# Fitting a helical minibinder to ribosomal protein bS6c

How can a pair of helices cover a surface that is both greasy and charged? On the small ribosomal subunit protein bS6c, the site is a β-sheet and an adjoining loop, where hydrophobic side chains lie among arginines, lysines and glutamates. Covering a hydrophobic group is generally favorable, but covering its polar neighbor strips away water, a cost that a new partner must repay.

Target sequence: MKQILKTNSYESMVILSSQCTETELKTIALSYAKQLKKLGASDISVISRGRRDFAYPAKNSKTGYFVEMYFNCSPQILPNYETKLKLDKNVIRSLITNLKKN

Starting minibinder, 83 residues: NEKRKNEARGILEEMKTLLDIYKEREEEAKRPGANKEIVENRAKLYEKFFLKMLDEYLENAGDDKELLKQGKEFAKEIKKEFQ

Modelled complex:
Amino acid sequence: MKQILKTNSYESMVILSSQCTETELKTIALSYAKQLKKLGASDISVISRGRRDFAYPAKNSKTGYFVEMYFNCSPQILPNYETKLKLDKNVIRSLITNLKKN
Amino acid sequence: NEKRKNEARGILEEMKTLLDIYKEREEEAKRPGANKEIVENRAKLYEKFFLKMLDEYLENAGDDKELLKQGKEFAKEIKKEFQ
């Protein structure tokens, strides 16, 4: 009988500030991937959905960088990950979706 | 006042961009064998997220008739997409 791990598959959509350089964006993504791995997540993927230029903020140009992260983990590690995203001033918005139970 | 209107315009652009990304992924997920739970979970959470952003948008739009009109148009698009 095969052992079934009690994990879920998650999607994390993260919108990063236009003040980040491409190098900083890659570093931030790697940092979150390393943190997820350290917390016990597996099968981690990072996919860029690209930069989008916004005509409106009061400061004449604002770009958002949209990054998708996919991973499997126990639900109990998500609060730590969510807290790190919430405290990071480079993160404009984030959303975590429980895609399925594994 | 003008500062808040610009914030609303920025939020609208974020919402439209995120919706475009959501639609792109939904197109990719139309393959046979798609997990019904995944589709439903993603739709439910994204709809909730959009409604929360729309509330923030409307707070910043105030009484501006053009911004309120654009907000109503986006709300209709959300209803169409998630129903």

All structures and binding effects here come from computation rather than experiment. Each candidate makes one swap in the working design, the best binder so far, and is compared with it. A swap is carried forward only if it improves the prediction.

## The rim and the target's aromatic loop

For binding to the target, is the N35T candidate an upgrade or a downgrade?

Prediction: Neither; a sideways move. Asn35 sits in a binder loop and only grazes the target's Lys100, while threonine finds no lasting partner. There seems to be little at stake at this peripheral position, and asparagine stays.

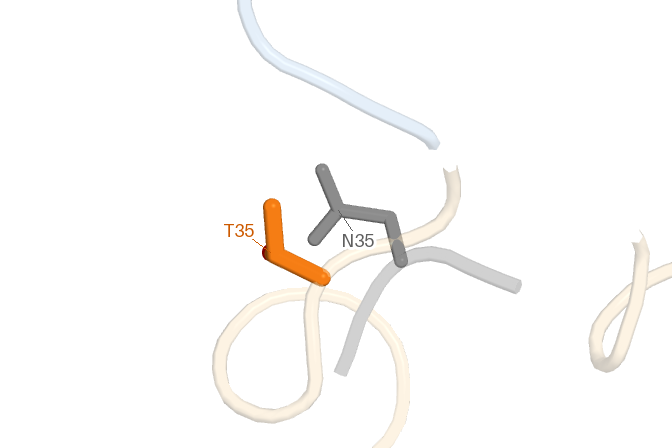
N35T, with the old binder laid onto the new pose, the old side chain gray and the new one orange; target residues, blue in close-ups, are too distant to appear. The close-ups each come from a single predicted structure, whose polar contacts are dashed; some don't hold up in repeat predictions, and the text doesn't count them.

Is binding to the target preserved in the E14K candidate?

Prediction: No, it is reduced. Glu14, on binder helix 1, rests against the target's Phe54 and forms a salt bridge with its Arg93. Lysine cannot be placed with confidence, so its contacts are unknown. A likely cause of the decline is that the swap offers Arg93 a positive charge where it had a negative partner.

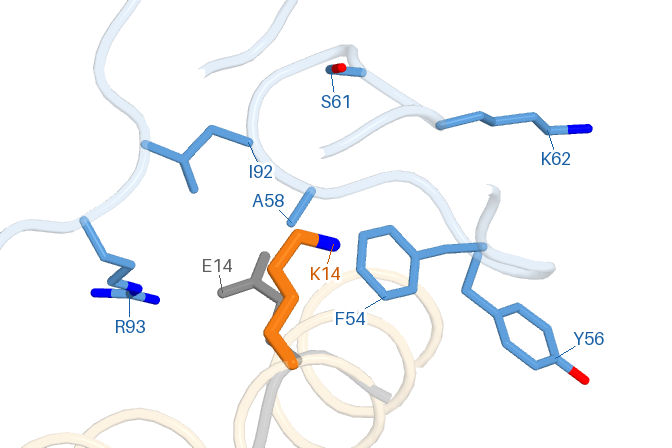
E14K, with target residues including Phe54, Ile92 and Arg93.

Does E13V weaken binding?

Prediction: No, binding looks unaffected. On helix 1, Glu13 lies against the target's Phe54 and Ala55 and hydrogen-bonds to the Ala55 backbone. Valine keeps only the Phe54 contact. Its hydrophobic surface may make up for the lost bond, but there is no net gain, so glutamate stays.

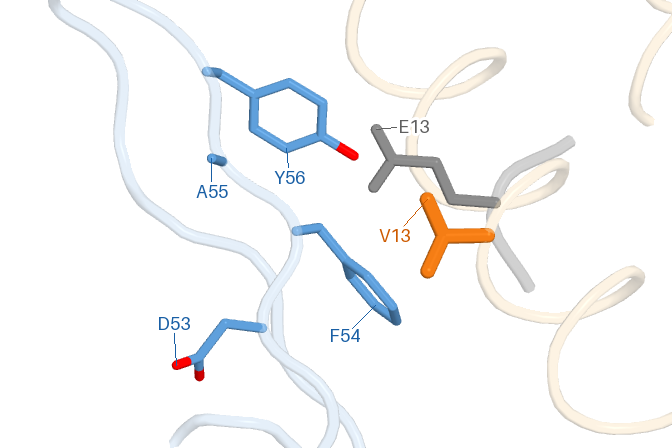
E13V beside the target's Asp53, Phe54, Ala55 and Tyr56.

Should the G10F candidate be considered a downgrade from the working design?

Prediction: No, essentially a lateral move. Gly10 of helix 1 hardly reaches the target's Tyr56. Phenylalanine meets target residues Phe54, Ala58 and Ile92, and binder Leu18 gains a contact with target Ile15. The contacts do not explain why this extra packing brings no benefit, and the swap is not kept.

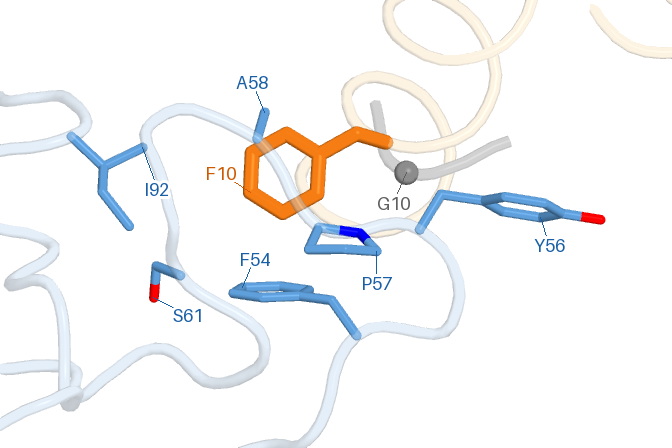
G10F, with target residues including Phe54, Tyr56, Ala58 and Ile92.

## The face of the sheet

Is the I21V candidate an upgrade or a downgrade for binding?

Prediction: A large upgrade, and it becomes the working design. At this helix 1 position, isoleucine and valine both touch the target's Arg49 and Phe66, so the differences lie elsewhere. Binder Asn6 gains a hydrogen bond to target Tyr56, binder Glu13 settles against the same ring, and binder Glu7 forms a salt bridge with target Lys59.

The binder's Glu14 leaves target Phe54, and its Arg25 no longer sits close to the like charge of target Arg49. Valine is one carbon smaller than isoleucine, which may let the whole helix seat more comfortably.

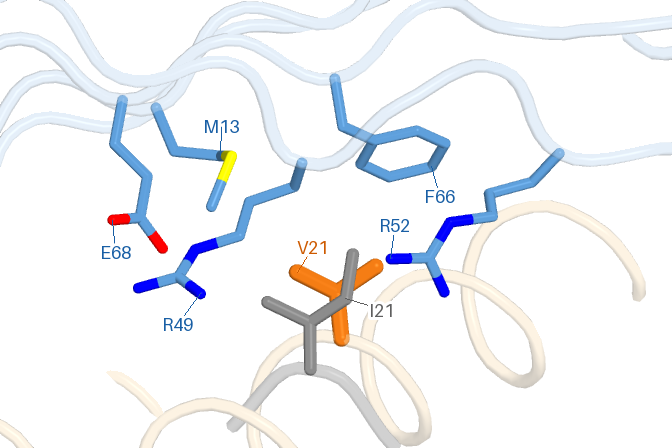
I21V among the target's Met13, Arg49, Arg52, Phe66 and Glu68.

Does the F49T candidate preserve binding to the target?

Prediction: No, it is greatly reduced. Phe49 of binder helix 2 leans on the target's Leu95, as does threonine. However, binder Arg42 and Tyr46 lose their packing against target Thr97 and Glu11, respectively, and binder Arg25 again approaches target Arg49. A small polar side chain probably cannot support the helix as the broad ring does.

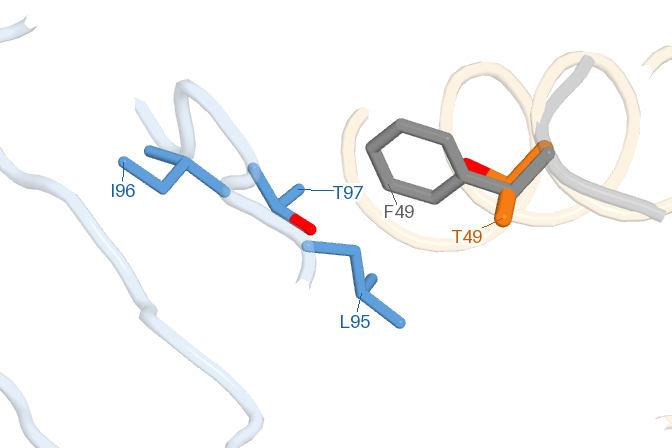
F49T beside the target's Leu95, Ile96 and Thr97.

Does T17S weaken binding?

Prediction: No, binding looks much the same. Thr17 of helix 1 touches the target's Arg52, Phe54 and Phe66, and serine reaches the same residues. Threonine's methyl group appears dispensable, though the working design retains it.

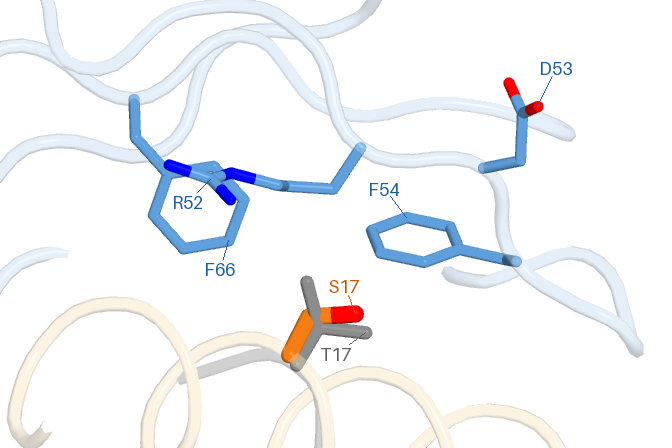
T17S with the target's Arg52, Asp53, Phe54 and Phe66.

## The charged side chains around the sheet

Should we regard the E24D candidate as a downgrade from the working design?

Prediction: Yes, a large downgrade. Either acid at this helix 1 position forms a salt bridge with the target's Arg52. With aspartate, though, binder Glu7 loses its bridge to target Lys59, and binder Glu13 and Glu37 part from target Phe54 and Lys100, respectively. Holding the same partner with a shorter side chain may pull the binder away from other contacts.

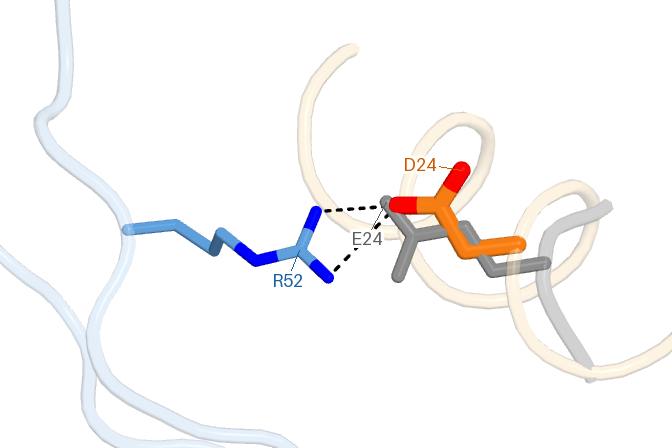
E24D beside the target's Arg52.

For binding to the target, is E37K an upgrade or a downgrade?

Prediction: A downgrade. Glu37 of helix 2 lies against the target's Lys100, whereas lysine makes no stable contact. Binder Asn41 also loses touch with target Leu99, and binder Arg42 with target Thr97. Repulsion between the lysines plausibly loosens this end of the helix.

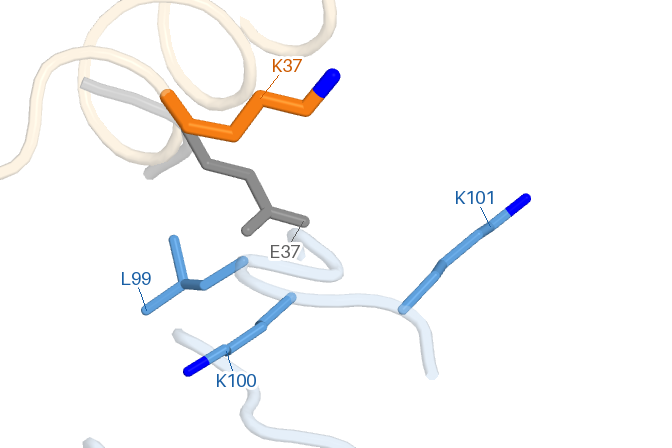
E37K near the target's Leu99, Lys100 and Lys101.

Is binding preserved in the R25W candidate?

Prediction: No, it falls sharply. From helix 1, Arg25 forms salt bridges with the target's Glu11 and Glu68, hydrogen-bonds to its Tyr70 and lies along its Arg49. Tryptophan merely brushes Arg49.

The surroundings rearrange too. Binder Arg42 leaves target Thr97 and pairs with target Glu68, close to the positive Arg49, while binder Asn6 and Ile38 lose packing contacts. The rigid indole may fit too poorly to give anything back for the polar bonds it removes.

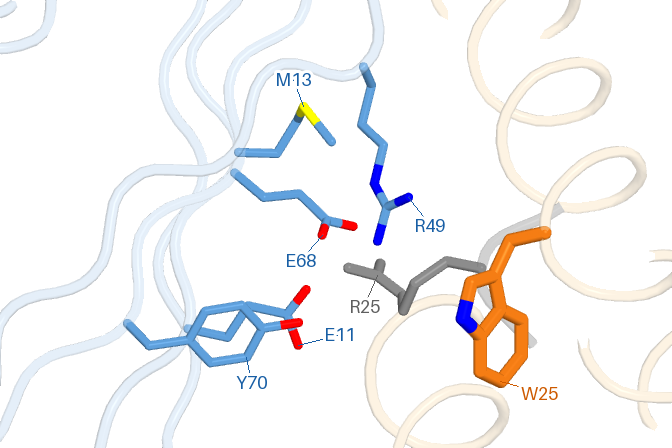
R25W among the target's Glu11, Met13, Arg49, Glu68 and Tyr70.

Does E56D weaken binding?

Prediction: Yes, it does. Glu56 on helix 2 forms a salt bridge with the target's Arg93, and aspartate has no steady hold on the target. Since the charge is unchanged, the likely problem is reach: aspartate is shorter by a methylene group.

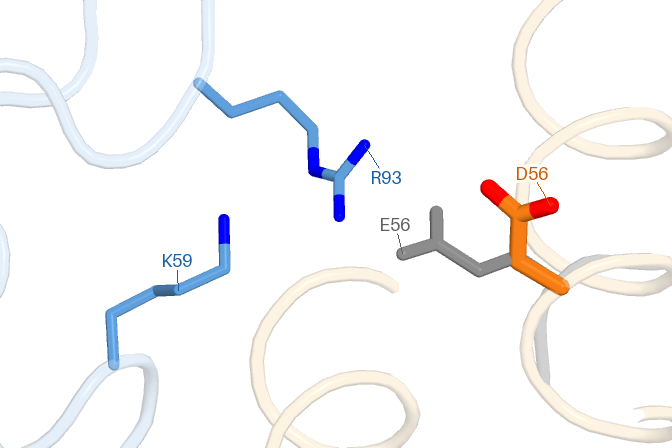
E56D with the target's Lys59 and Arg93.

Does the E14Y candidate count as a downgrade from the working design?

Prediction: Yes, a severe one. Binder Glu14 now nestles against the target's Ala58 and Ile92 while pairing with its Arg93. The placement of tyrosine is too uncertain to describe. Both lysine and tyrosine fare worse here, which suggests that the negative charge matters, although their greater size could contribute.

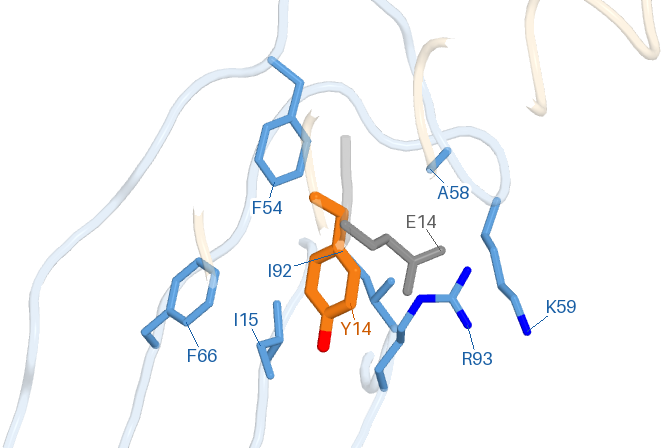
E14Y, with target residues including Ala58, Lys59, Ile92 and Arg93.

Is R42M an upgrade or a downgrade for binding to the target?

Prediction: A large downgrade. Arg42 of helix 2 forms a salt bridge with the target's Glu11 and lies across its Thr97 and Leu99. Methionine holds none of these. Despite some new packing elsewhere, binder Glu37 and Ile38 let go of the target's Leu99–Lys100 stretch, and binder Arg25 drifts toward target Arg49. The charged tip of Arg42 probably helps anchor this part of helix 2.

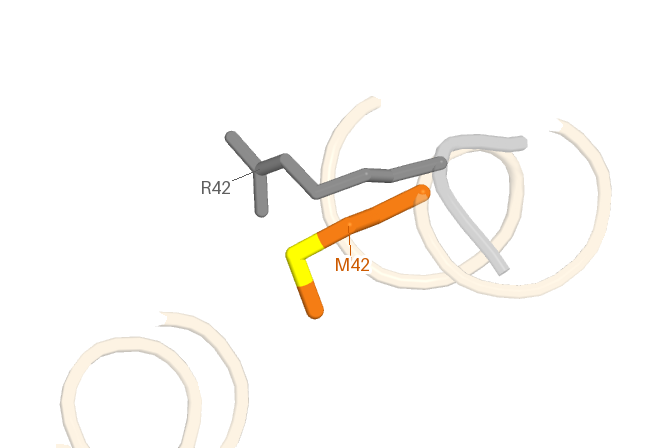
R42M, with the old binder laid onto the new pose and no target residue near enough to draw.

## The strand beneath helix 2

Is binding to the target preserved with F49V?

Prediction: No, it is reduced. Valine still touches the target's Leu95, as binder Phe49 does, but binder Tyr46 loses its own contact with that leucine. Binder Glu37 and Arg42 also separate from target Lys100 and Thr97, respectively. Taken with the threonine result, this suggests that the position needs bulk as well as hydrophobic character.

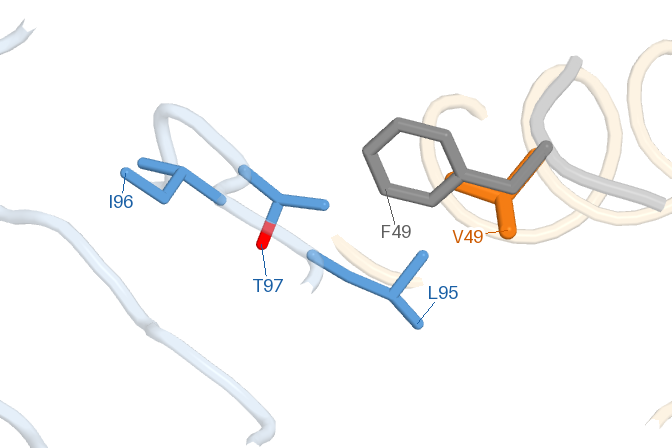
F49V beside the target's Leu95, Ile96 and Thr97.

Does L45N weaken binding?

Prediction: No, it strengthens it, and the swap joins I21V in the working design. Leu45 of helix 2 rests on the target's Thr97 and Asn98. Asparagine stays against Thr97 and adds hydrogen bonds to it and to the backbone of target Ile96. Farther away, binder Glu14 gains a salt bridge with target Lys59.

An amide can satisfy polar groups on a strand that leucine can only cover. That seems to outweigh the loss of binder Arg25's hydrogen bond to target Tyr70 and of some packing by binder Arg42 and Tyr46.

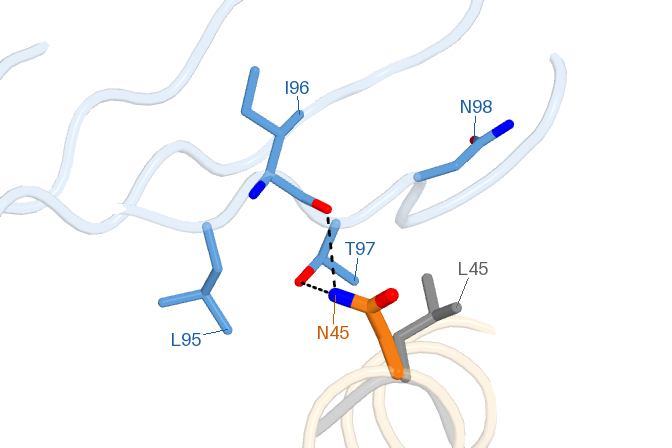
L45N along the target's Leu95, Ile96, Thr97 and Asn98.

## Across the loop and the sheet

Should the E13I candidate be considered a downgrade from the working design?

Prediction: Yes, a downgrade. Binder Glu13 contacts the target's Phe54, Ala55 and Tyr56 and bonds to the Ala55 backbone, while isoleucine retains only Phe54. Next door, binder Glu14 loses target Ala58, Lys59 and Ile92. Valine is tolerated here in the starting design, so either isoleucine's extra bulk matters or the more fully engaged loop now has more to lose.

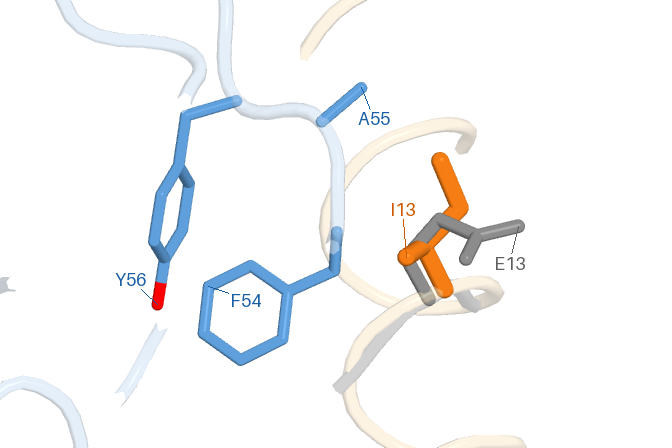
E13I beside the target's Phe54, Ala55 and Tyr56.

For binding to the target, is the R25L candidate an upgrade or a downgrade?

Prediction: An upgrade, and it is carried forward. Binder Arg25 gives up its salt bridges with the target's Glu11 and Glu68, and leucine only skims those residues, Met13 and Arg49. Binder Val21 gains target Met13 and leaves Arg52. Binder Arg42 gains a hydrogen bond to target Tyr70, while binder Tyr46 loses one to target Glu11.

The arginine's bridges may scarcely repay the cost of shedding water in an area with other positive charges. Leucine could avoid that cost without the bulk of tryptophan.

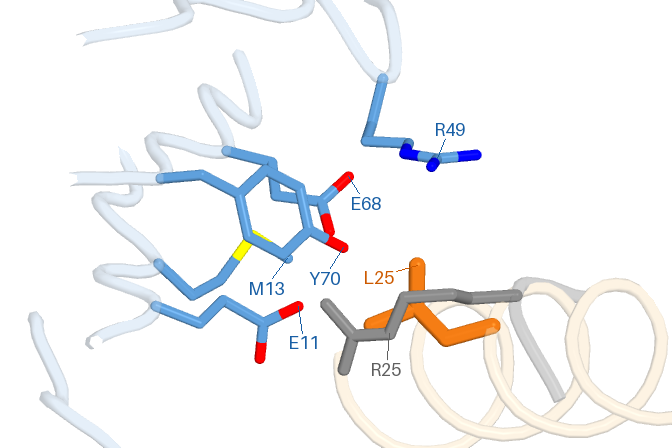
R25L among the target's Glu11, Met13, Arg49, Glu68 and Tyr70.

Does the E37D candidate preserve binding?

Prediction: Yes, it is essentially preserved. Binder Glu37 lies against the target's Lys100, whereas aspartate makes only glancing contact with target Leu99. Given the decline with lysine, charge appears to matter more here than exact packing. Glutamate stays.

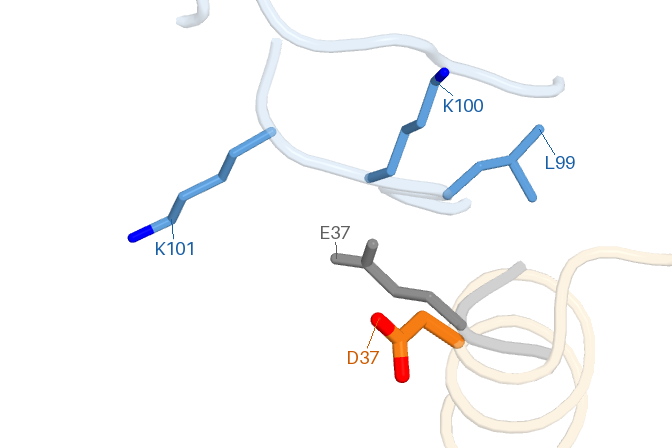
E37D near the target's Leu99, Lys100 and Lys101.

Does V21M weaken binding?

Prediction: Yes, greatly. Binder Val21 sits on the target's Met13 and Phe66. Methionine keeps both and adds packing and a backbone hydrogen bond with target Arg49, but the binder shifts. Its Glu7 and Ile11 now meet target Arg93, its Asn6 loses packing against target Tyr56, and its Glu14 trades target Lys59 and Ile92 for Ile15. As with isoleucine, a side chain larger than valine seems to keep helix 1 from its best seating.

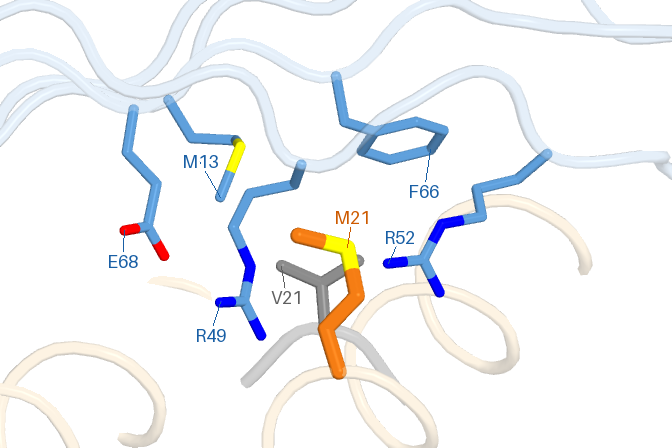
V21M among the target's Met13, Arg49, Arg52, Phe66 and Glu68.

## The whole interface

The best design overall carries I21V, L45N and R25L. It is predicted to bind far better than the starting design, and its interface is modelled with confidence.

Final sequence: NEKRKNEARGILEEMKTLLDVYKELEEEAKRPGANKEIVENRAKNYEKFFLKMLDEYLENAGDDKELLKQGKEFAKEIKKEFQ

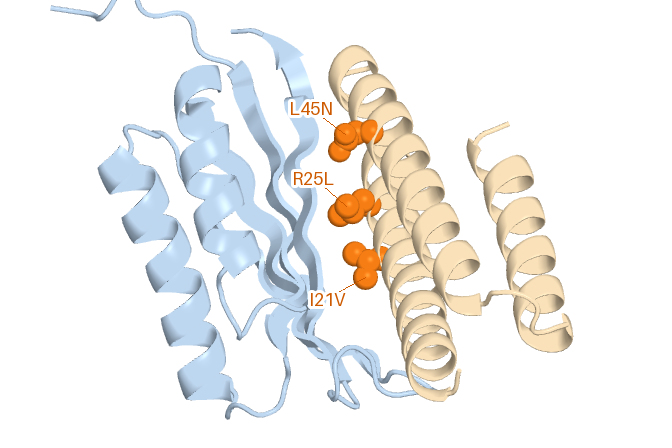
The final complex, with the target pale blue, the binder pale orange and the side chains changed by I21V, R25L and L45N as orange spheres.

On binder helix 1, the predictions favor modest hydrophobic side chains over the sheet. Position 21 does best with valine against the target's Met13 and Phe66, and position 25 prefers leucine to arginine or tryptophan. Toward the target's loop, binder Glu14 pairs with target Lys59 and Arg93, and neither replacement tried improves on binder Glu13, which bonds to the loop's backbone.

On helix 2, they favor Arg42 to pair with the target's Glu11, Asn45 to hydrogen-bond with the target strand at Ile96 and Thr97, and the large ring of Phe49 over target Leu95. Binder positions 24 and 56 call for the full length of glutamate, facing target Arg52 and Arg93, respectively. Either acid serves at binder position 37, and positions 10, 17 and 35 tolerate the swaps tried.

The predictions argue against adding bulk at binder position 21, putting lysine at 14 or 37 or tyrosine at 14, shrinking 49, removing the charge at 42 and shortening the acids at 24 and 56. Above all, they favor side chains that let both helices stay seated, since a swap can keep its own contacts while costing others far across the interface.